Designing a minibinder for a fish immunoglobulin V-set protein

The target is an immunoglobulin V-set domain-containing protein from the fish group Percomorphaceae, and the sequence used may be one domain of it.

Target sequence: SSFLCSSVFLFKITSQCSVTLGGSVSIQLMTNASGQQLWCKKKLTSGSINIFSLKKEKVTIQGPYRNRTEFFINNGTLKITKVERNDSGEYTVDVFDPNGILLRTMNVKLDVQGKCLEPSSLPVYSC

Starting binder, 93 residues: GISGVDFDNLSFSSFFELLIKATEKEFAQILAKFHAKFFFPGMTLTFVDKNGKEYSKKELKELFEEERKKDPSYSGMSDAKIDMFFKFFAAQQ

Backbone model:
């Protein structure tokens, strides 16, 4: 039998980004997201949390991220500002055709780097 | 040809249709356009099956060789095209 008949293959696109705590990160996912359907989730220890979706040219950002997150359709860019340590993790962006069939998935690993702190009564460890 | 490719809706199965049917020159042009549309520095692309197994260039060539043995119509699934793909999309080629 054909190997296509035995498996469903997908394109998996991987990117890795680093950002300093409190800073901003811009992650370009594609050159132009117009006409695309996207769902972005962040992996958690158990399950996942939705970050944003794009459907019918409408960007919907989940409540905890509304004030710190933007998605720019015309250049396919996800921007997260005022980055917190809990923003670290693996994000998946699923791209669908108009009929809801998964075309490809993108994995972005975001690593939030700590700032070096001034000495205090506690040791300062490397960032 | 390349003028008929809907890159926004390109699935893996649609990609395989192009891989089988295109000449090596046409396929290189298709890869360049797909890369320009969806890829930026630091991005890599792999093939994964439904179980999440990522396929190396060697593993994919072996898989294509087995498919060519089973069905001669797959003669277009050449090692050269697989090499081209990894040149565009992998960190090392």
């Amino acid at each position: 039998s054909s190997f296509l008949c035995s498996s469903v293959f997908l394109f998996k696109i991987t990117s890795q980004c680093s950002v300093t705590l409190g800073g901003s990160v811009s992650i370009q996912l594609m050159t132009n997201a117009s006409g695309q359907q996207l769902w972005c989730k962040k992996k958690l220890t158990s399950g996942s949390i939705n970050i944003f979706s794009l459907k019918k040219e409408k960007v919907t950002i989940q409540g905890p991220y509304r004030n710190r997150t933007e998605f720019f359709i015309n250049n396919g860019t996800l921007k997260i500002t005022k980055v917190e340590r809990n923003d670290s993790g693996e994000y998946t962006v699923d791209v669908f055709d108009p009929n809801g069939i998964l075309l490809r998935t993108m994995n972005v690993k975001l690593d939030v780097q700590g700032k070096c702190l001034e000495p205090s009564s506690l040791p300062v460890y490397s960032c | 040809g390349i003028s008929g490719v809907d890159f926004d809706n390109l699935s893996f199965s649609s990609f395989f249709e192009l891989l089988i049917k295109a000449t090596e020159k046409e396929f290189a042009q298709i890869l360049a356009k797909f890369h320009a549309k969806f890829f930026f520095p630091g991005m890599t692309l792999t093939f994964v099956d439904k179980n999440g197994k990522e396929y190396s260039k060697k593993e994919l060539k072996e898989l294509f060789e087995e498919e060519r043995k089973k069905d001669p119509s797959y003669s277009g699934m050449s090692d050269a095209k697989i090499d081209m793909f990894f040149k565009f999309f992998a960190a090392q080629q």

The site centers on a largely hydrophobic stretch of the target, V8 to T14, which pairs backbone to backbone with a binder strand. Target F3 and L4, in a short helix, and target Q28, M30 and R104 provide further surface. All structures and outcomes here are computed predictions, not measurements.

Each design alters the current lead, which is at first the starting binder. Residues belong to the binder unless marked as the target's.

1. Loop residue N9 only grazes target D97, P98 and L103. Is the N9M design predicted to bind more strongly than the starting binder? Prediction: Yes, more strongly, and it becomes the current lead. M9 rests against target G35, Q36, D97 and P98, so its longer, nonpolar side chain probably fills space that asparagine leaves open. Elsewhere, F38 takes over from F39 against target I13.

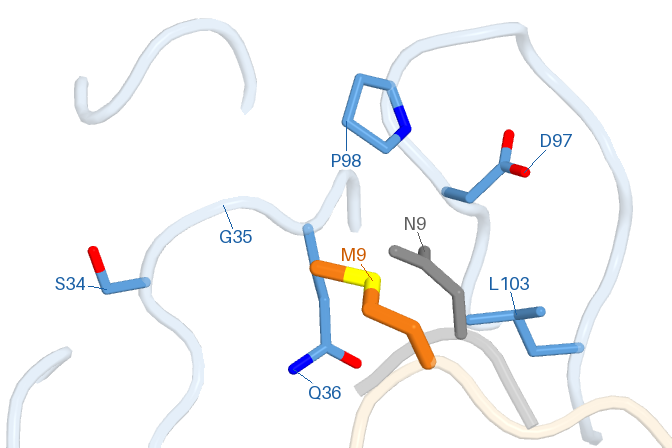
N9M near Q36, D97 and P98 of the target, with the old side chain gray, the new one orange and target residues blue. Only one of the repeated predictions is pictured each time, with dashes for its possible hydrogen bonds; the text follows the consensus of the predictions, so the two can differ.

2. M9 lies against target G35, Q36, D97 and P98. In the first helix, S13 has no lasting contact and F15 touches target F11. Would M9N + S13N + F15M be expected to bind more weakly or more strongly than the current lead? Prediction: Far more weakly, most likely, so the lead stays. The binder cannot be placed reliably, leaving its new contacts unknown. Undoing N9M and removing a ring from beside target F11 may both contribute.

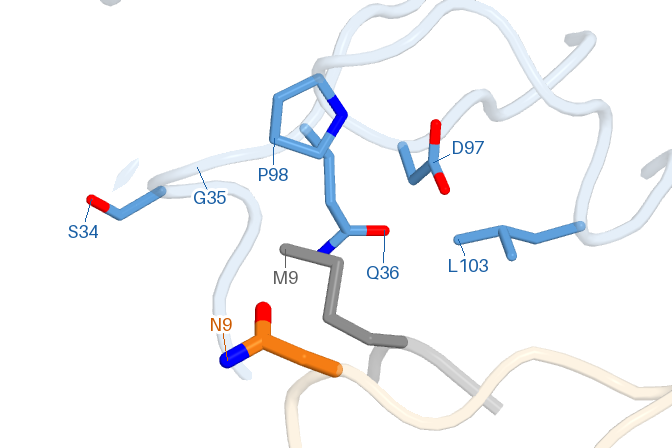
M9N, with the variant laid onto the earlier design's pose, near target Q36, D97 and P98.

3. Loop residues M43 and Y55 touch target I13 and V8 respectively, and strand residue F47 meets target F11. Can I order M43Q + F47V + Y55W without expecting to lose binding? Prediction: Yes, binding should improve, and all three are carried forward. Q43 stays on target I13 and adds a hydrogen bond to target S15, V47 touches target F9 and F11, and W55 lies on target F9. The added bond and fuller burial of target F9 are plausible reasons, though no replacement is tested alone.

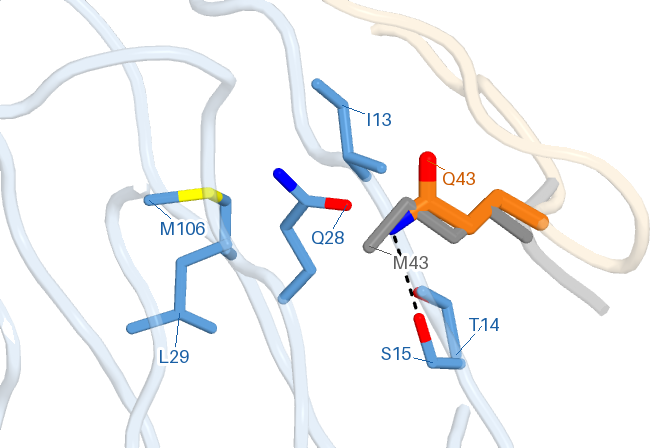
M43Q beside target I13, S15 and L29.

4. Loop residue F40 covers target Q28, M30 and T31. Strand residue T46 pairs with the backbone of target K12 and also bonds to it through its side chain. Should F40L + T46S bind worse than the current lead in the model? Prediction: No, it should bind better, and it takes the lead. L40 retains target Q28 and M30, S46 keeps only the backbone pairing, and Q43 gains a hydrogen bond to the backbone of target L29. The smaller side chains may let this region settle more snugly.

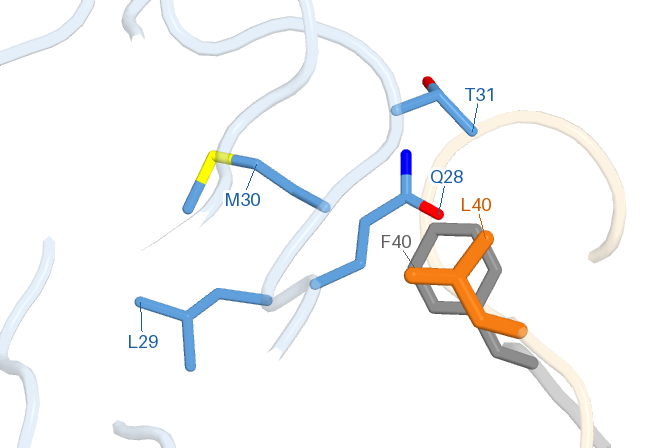
F40L beside target Q28, L29, M30 and T31.

5. Loop residue S11 touches target L103, and F16 in the first helix touches target C5. Does S11P + F16L improve predicted binding? Prediction: No, it makes binding far worse, and neither is kept. P11 only brushes target F11 and L103, L16 meets target L4, and L10 loses its backbone hydrogen bond with target R104. Proline may distort the loop, but the loss of the F16 ring could matter too.

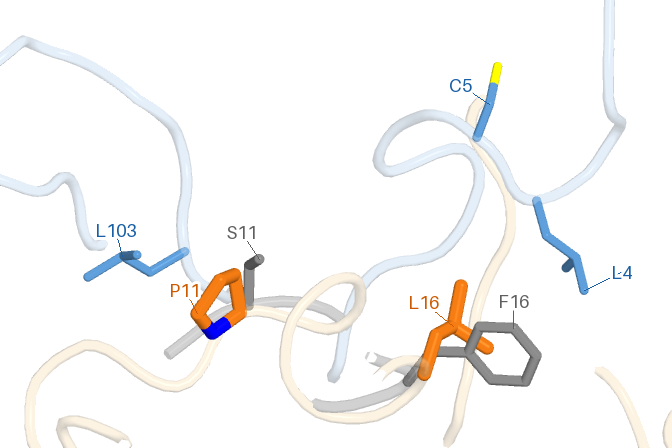
S11P + F16L with target L4, C5 and L103.

6. In the opening loop, V5 has no stable contact, while D8 touches target Q36 and makes a backbone hydrogen bond with target R104. Is V5I + D8T predicted to gain or lose affinity? Prediction: It is likely to gain affinity, and it becomes the current lead. T8 makes the same contacts as D8, I5 still has none, and Y74 leaves target S2. The contacts do not explain the gain.

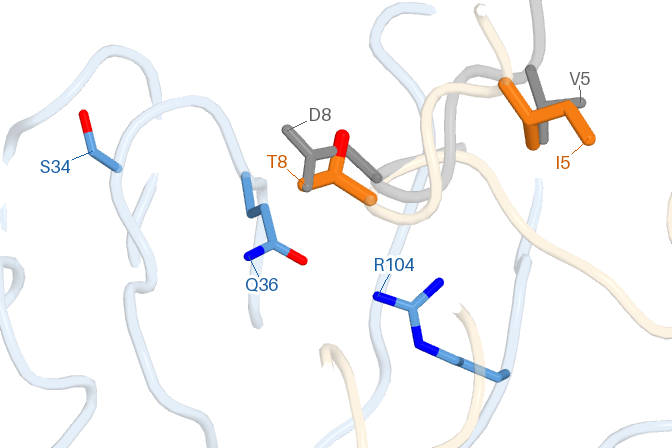
V5I + D8T with target S34, Q36 and R104.

7. Neither helix residue S13 nor loop residue S73 consistently touches the target. Is S13D + S73A a stronger predicted binder than the current lead? Prediction: No, about equivalent, so the lead is unchanged. D13 touches target C5 and forms hydrogen bonds with target S7, while A73 stays out of contact. The new bonds may only repay the cost of taking water away from a charged group.

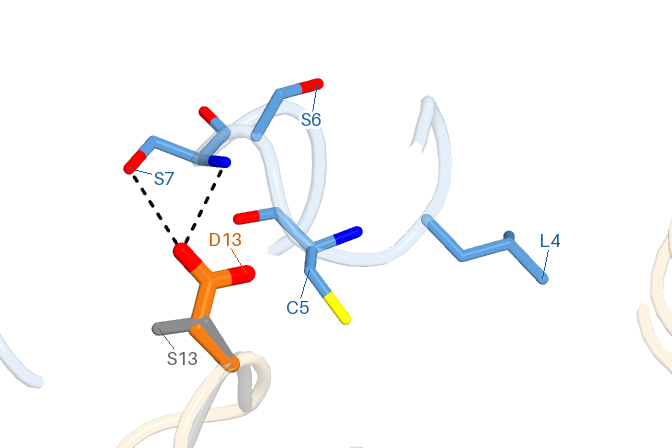
S13D near target L4, C5, S6 and S7.

8. F38 in the second helix leans on target R104, and S73 has no regular target partner. Would F38V + S73A be expected to weaken or strengthen binding? Prediction: Probably neither; it is roughly equal and is not kept. V38 still reaches target R104, suggesting that this contact needs no ring. T8 slips off target Q36 and M9 off target L103 at little apparent cost.

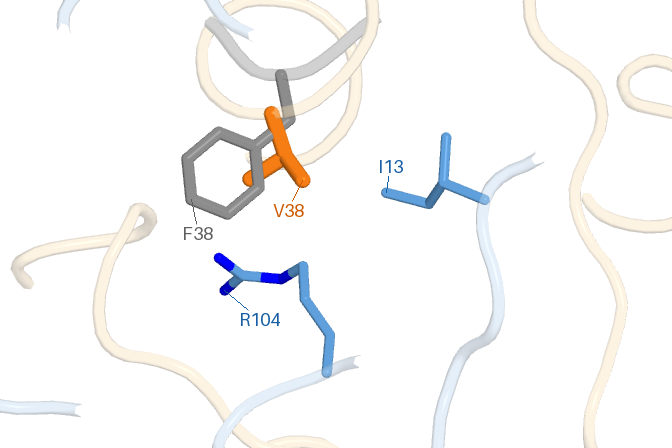
F38V with target I13 and R104.

9. L63 in the third helix sits against target L4 and F9. Can I order L63W without expecting to lose binding? Prediction: No, binding likely drops sharply, and the lead stands. W63 keeps target F9 but trades target L4 for C5. Y74 and F85 gain contacts, but the opening loop loses several, including the bond from L10 to target R104. In this sequence, the larger ring may shift how the whole binder sits.

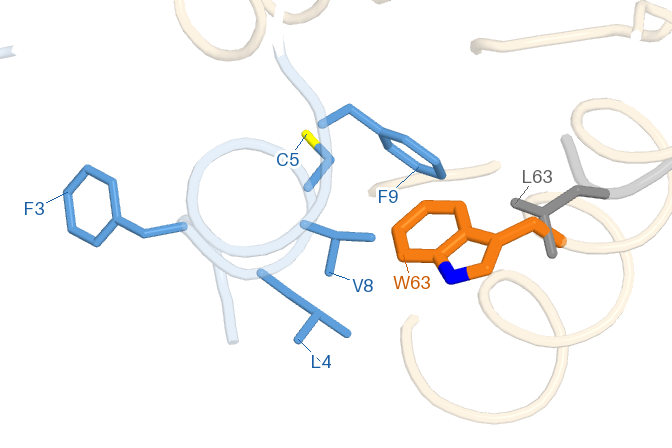
L63W among target F3, L4, C5 and F9.

10. S13 and E24, in the first and second helices, make no persistent target contact. Should S13D + E24D bind worse than the current lead in the model? Prediction: Yes, worse, so it is set aside. D13 touches target L4, D24 stays out of contact, and the opening loop again loses contacts, including the bond from L10 to target R104. Since design 7 tolerates S13D, E24D or the combination is suspect, perhaps because aspartate supports a helix less well than glutamate.

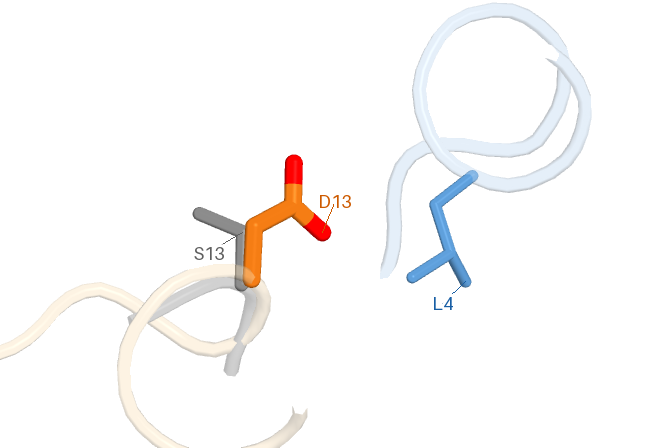
S13D beside target L4.

11. Loop residue S73 has no settled contact with the target. Does S73A alone improve predicted binding? Prediction: No, it is roughly neutral, and the lead remains. A73 finds no partner either, which probably explains the indifference. S13 gains a hydrogen bond to the backbone of target S6 and Y74 touches target S2, without evident benefit.

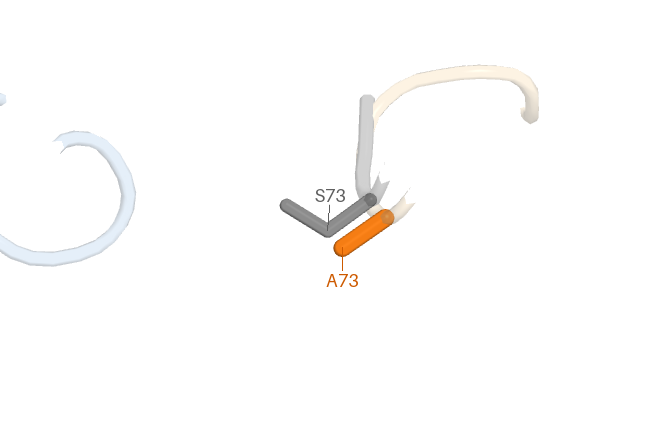
S73A, with no target residue close enough to be drawn.

12. S13 lacks a steady partner, while L63 touches target L4 and F9. Is S13D + L63W predicted to gain or lose affinity? Prediction: Likely neither; affinity probably holds, and the lead stays. D13 touches target S6, W63 touches target F9, and the bond from L10 to target R104 survives. Comparison with design 9 suggests that D13 offsets the large cost of W63, possibly by helping the binder keep its seating.

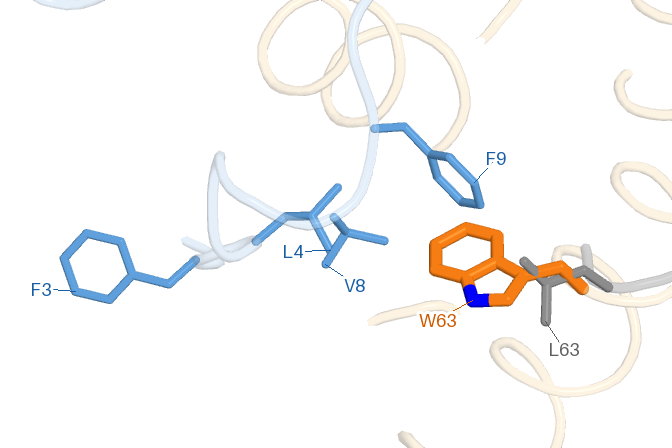
L63W near target F3, L4, V8 and F9.

13. Loop residue F7 skims target R104, and F12 in the first helix nestles against target F9, L10 and F11. Is F7W + F12L a stronger predicted binder than the current lead? Prediction: No, far weaker, and both are dropped. W7 has no lasting contact, while L12 touches the same three residues as F12. Leucine may fill this aromatic patch less well, or tryptophan may disturb the loop; the contacts do not settle it.

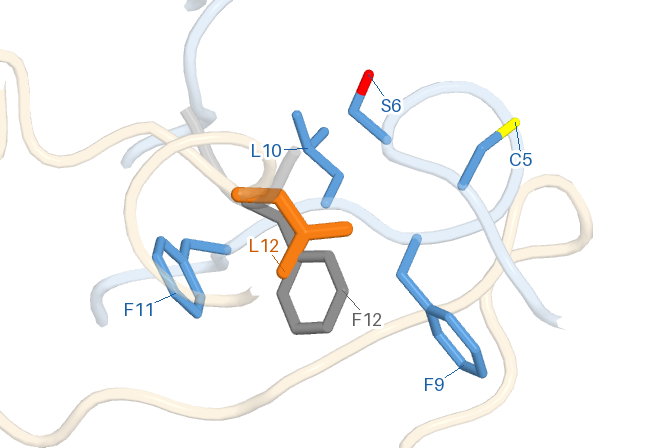
F12L beside target F9, L10 and F11.

14. F38 touches target R104, and strand residue T44 pairs with the backbone of target T14. Would F38L + T44A be expected to bind more weakly or more strongly? Prediction: Probably neither; it roughly equals the lead, which is retained. L38 only grazes target I13 and R104, and Q43 loses its bond to target S15. A44 preserves the pairing, presumably because that depends on main-chain atoms.

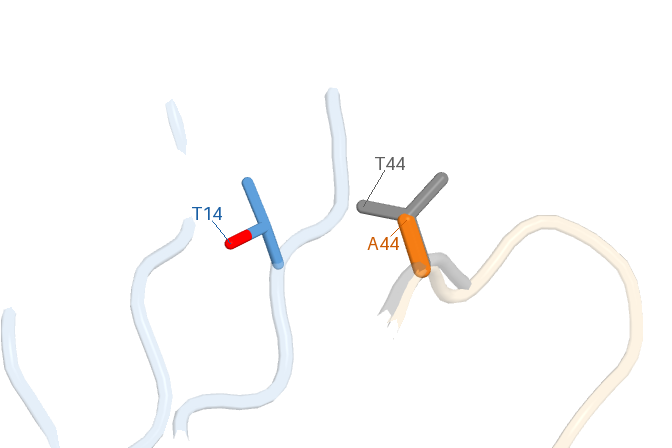
T44A beside target T14.

15. The current lead still has F38 against target R104. Can I order F38V alone without expecting to lose binding? Prediction: Yes, binding should hold steady, though the lead does not change. V38 keeps the contact, F85 reaches target F11, and T8, M9 and F12 each lose a partner. As in designs 8 and 14, a smaller hydrophobic side chain seems sufficient here.

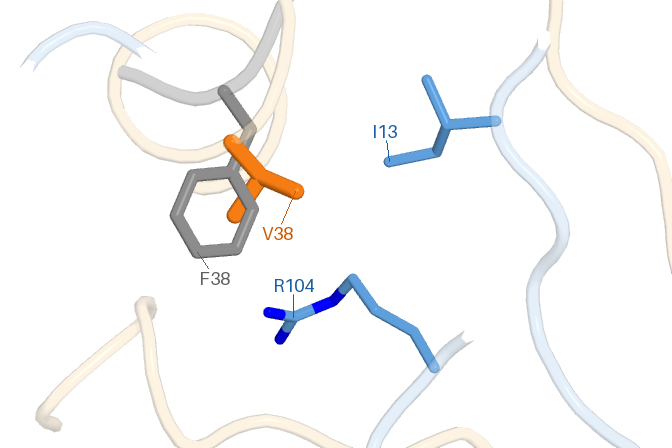
F38V near target I13 and R104.

16. F12 touches target F9, L10 and F11, and strand residue V47 shares target F9 and F11. Should F12W + V47Y bind worse than the current lead in the model? Prediction: Yes, far worse, and it is not kept. W12 gains a hydrogen bond to the backbone of target L4 but leaves target L10, and Y47 leaves target F9. The opening loop loses contacts with target Q36, L103 and R104. Two enlarged side chains may crowd the same patch and displace the binder.

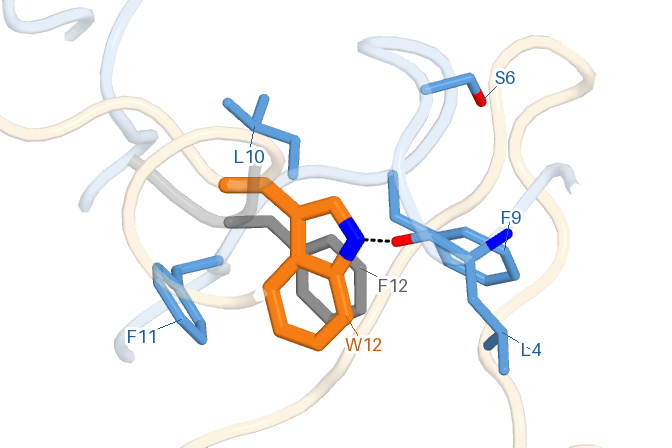
F12W among target L4, F9, L10 and F11.

The best overall is design 6, which carries V5I + D8T + N9M + F40L + M43Q + T46S + F47V + Y55W. It is predicted to bind far better than the starting binder, with a confidently modelled interface.

Final sequence: GISGIDFTMLSFSSFFELLIKATEKEFAQILAKFHAKFFLPGQTLSVVDKNGKEWSKKELKELFEEERKKDPSYSGMSDAKIDMFFKFFAAQQ

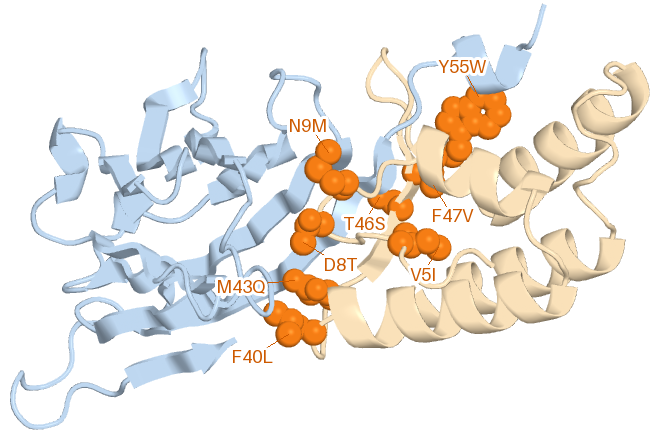
The whole final complex, with the target pale blue, the binder pale orange and side chains that differ from the start as orange spheres.

The predictions favor a binder that pairs its backbone at positions 44, 46, 48 and 50 with target T14, K12, L10 and V8, then surrounds the neighboring hydrophobic side chains. F12, F15, F34, L45, V47 and W55 cover target F9 and F11, while F16, L63 and F64 meet target L4, and E54 forms a salt bridge with target K12. At the edges, the favored design has a long nonpolar methionine at 9, leucine at 40 and a hydrogen-bonding glutamine at 43, though only methionine's benefit is isolated. Backbone hydrogen bonds from T8 and L10 hold the opening loop to target R104, and every design seen to lose the L10 bond is predicted to bind worse.

Position 38 accepts smaller hydrophobic side chains, and 44 and 73 accept alanine. The predictions argue against L63W without S13D, against S13D + E24D, and against the tested combinations that replace F12, F15 or F16, including those with proline at 11 or tyrosine at 47.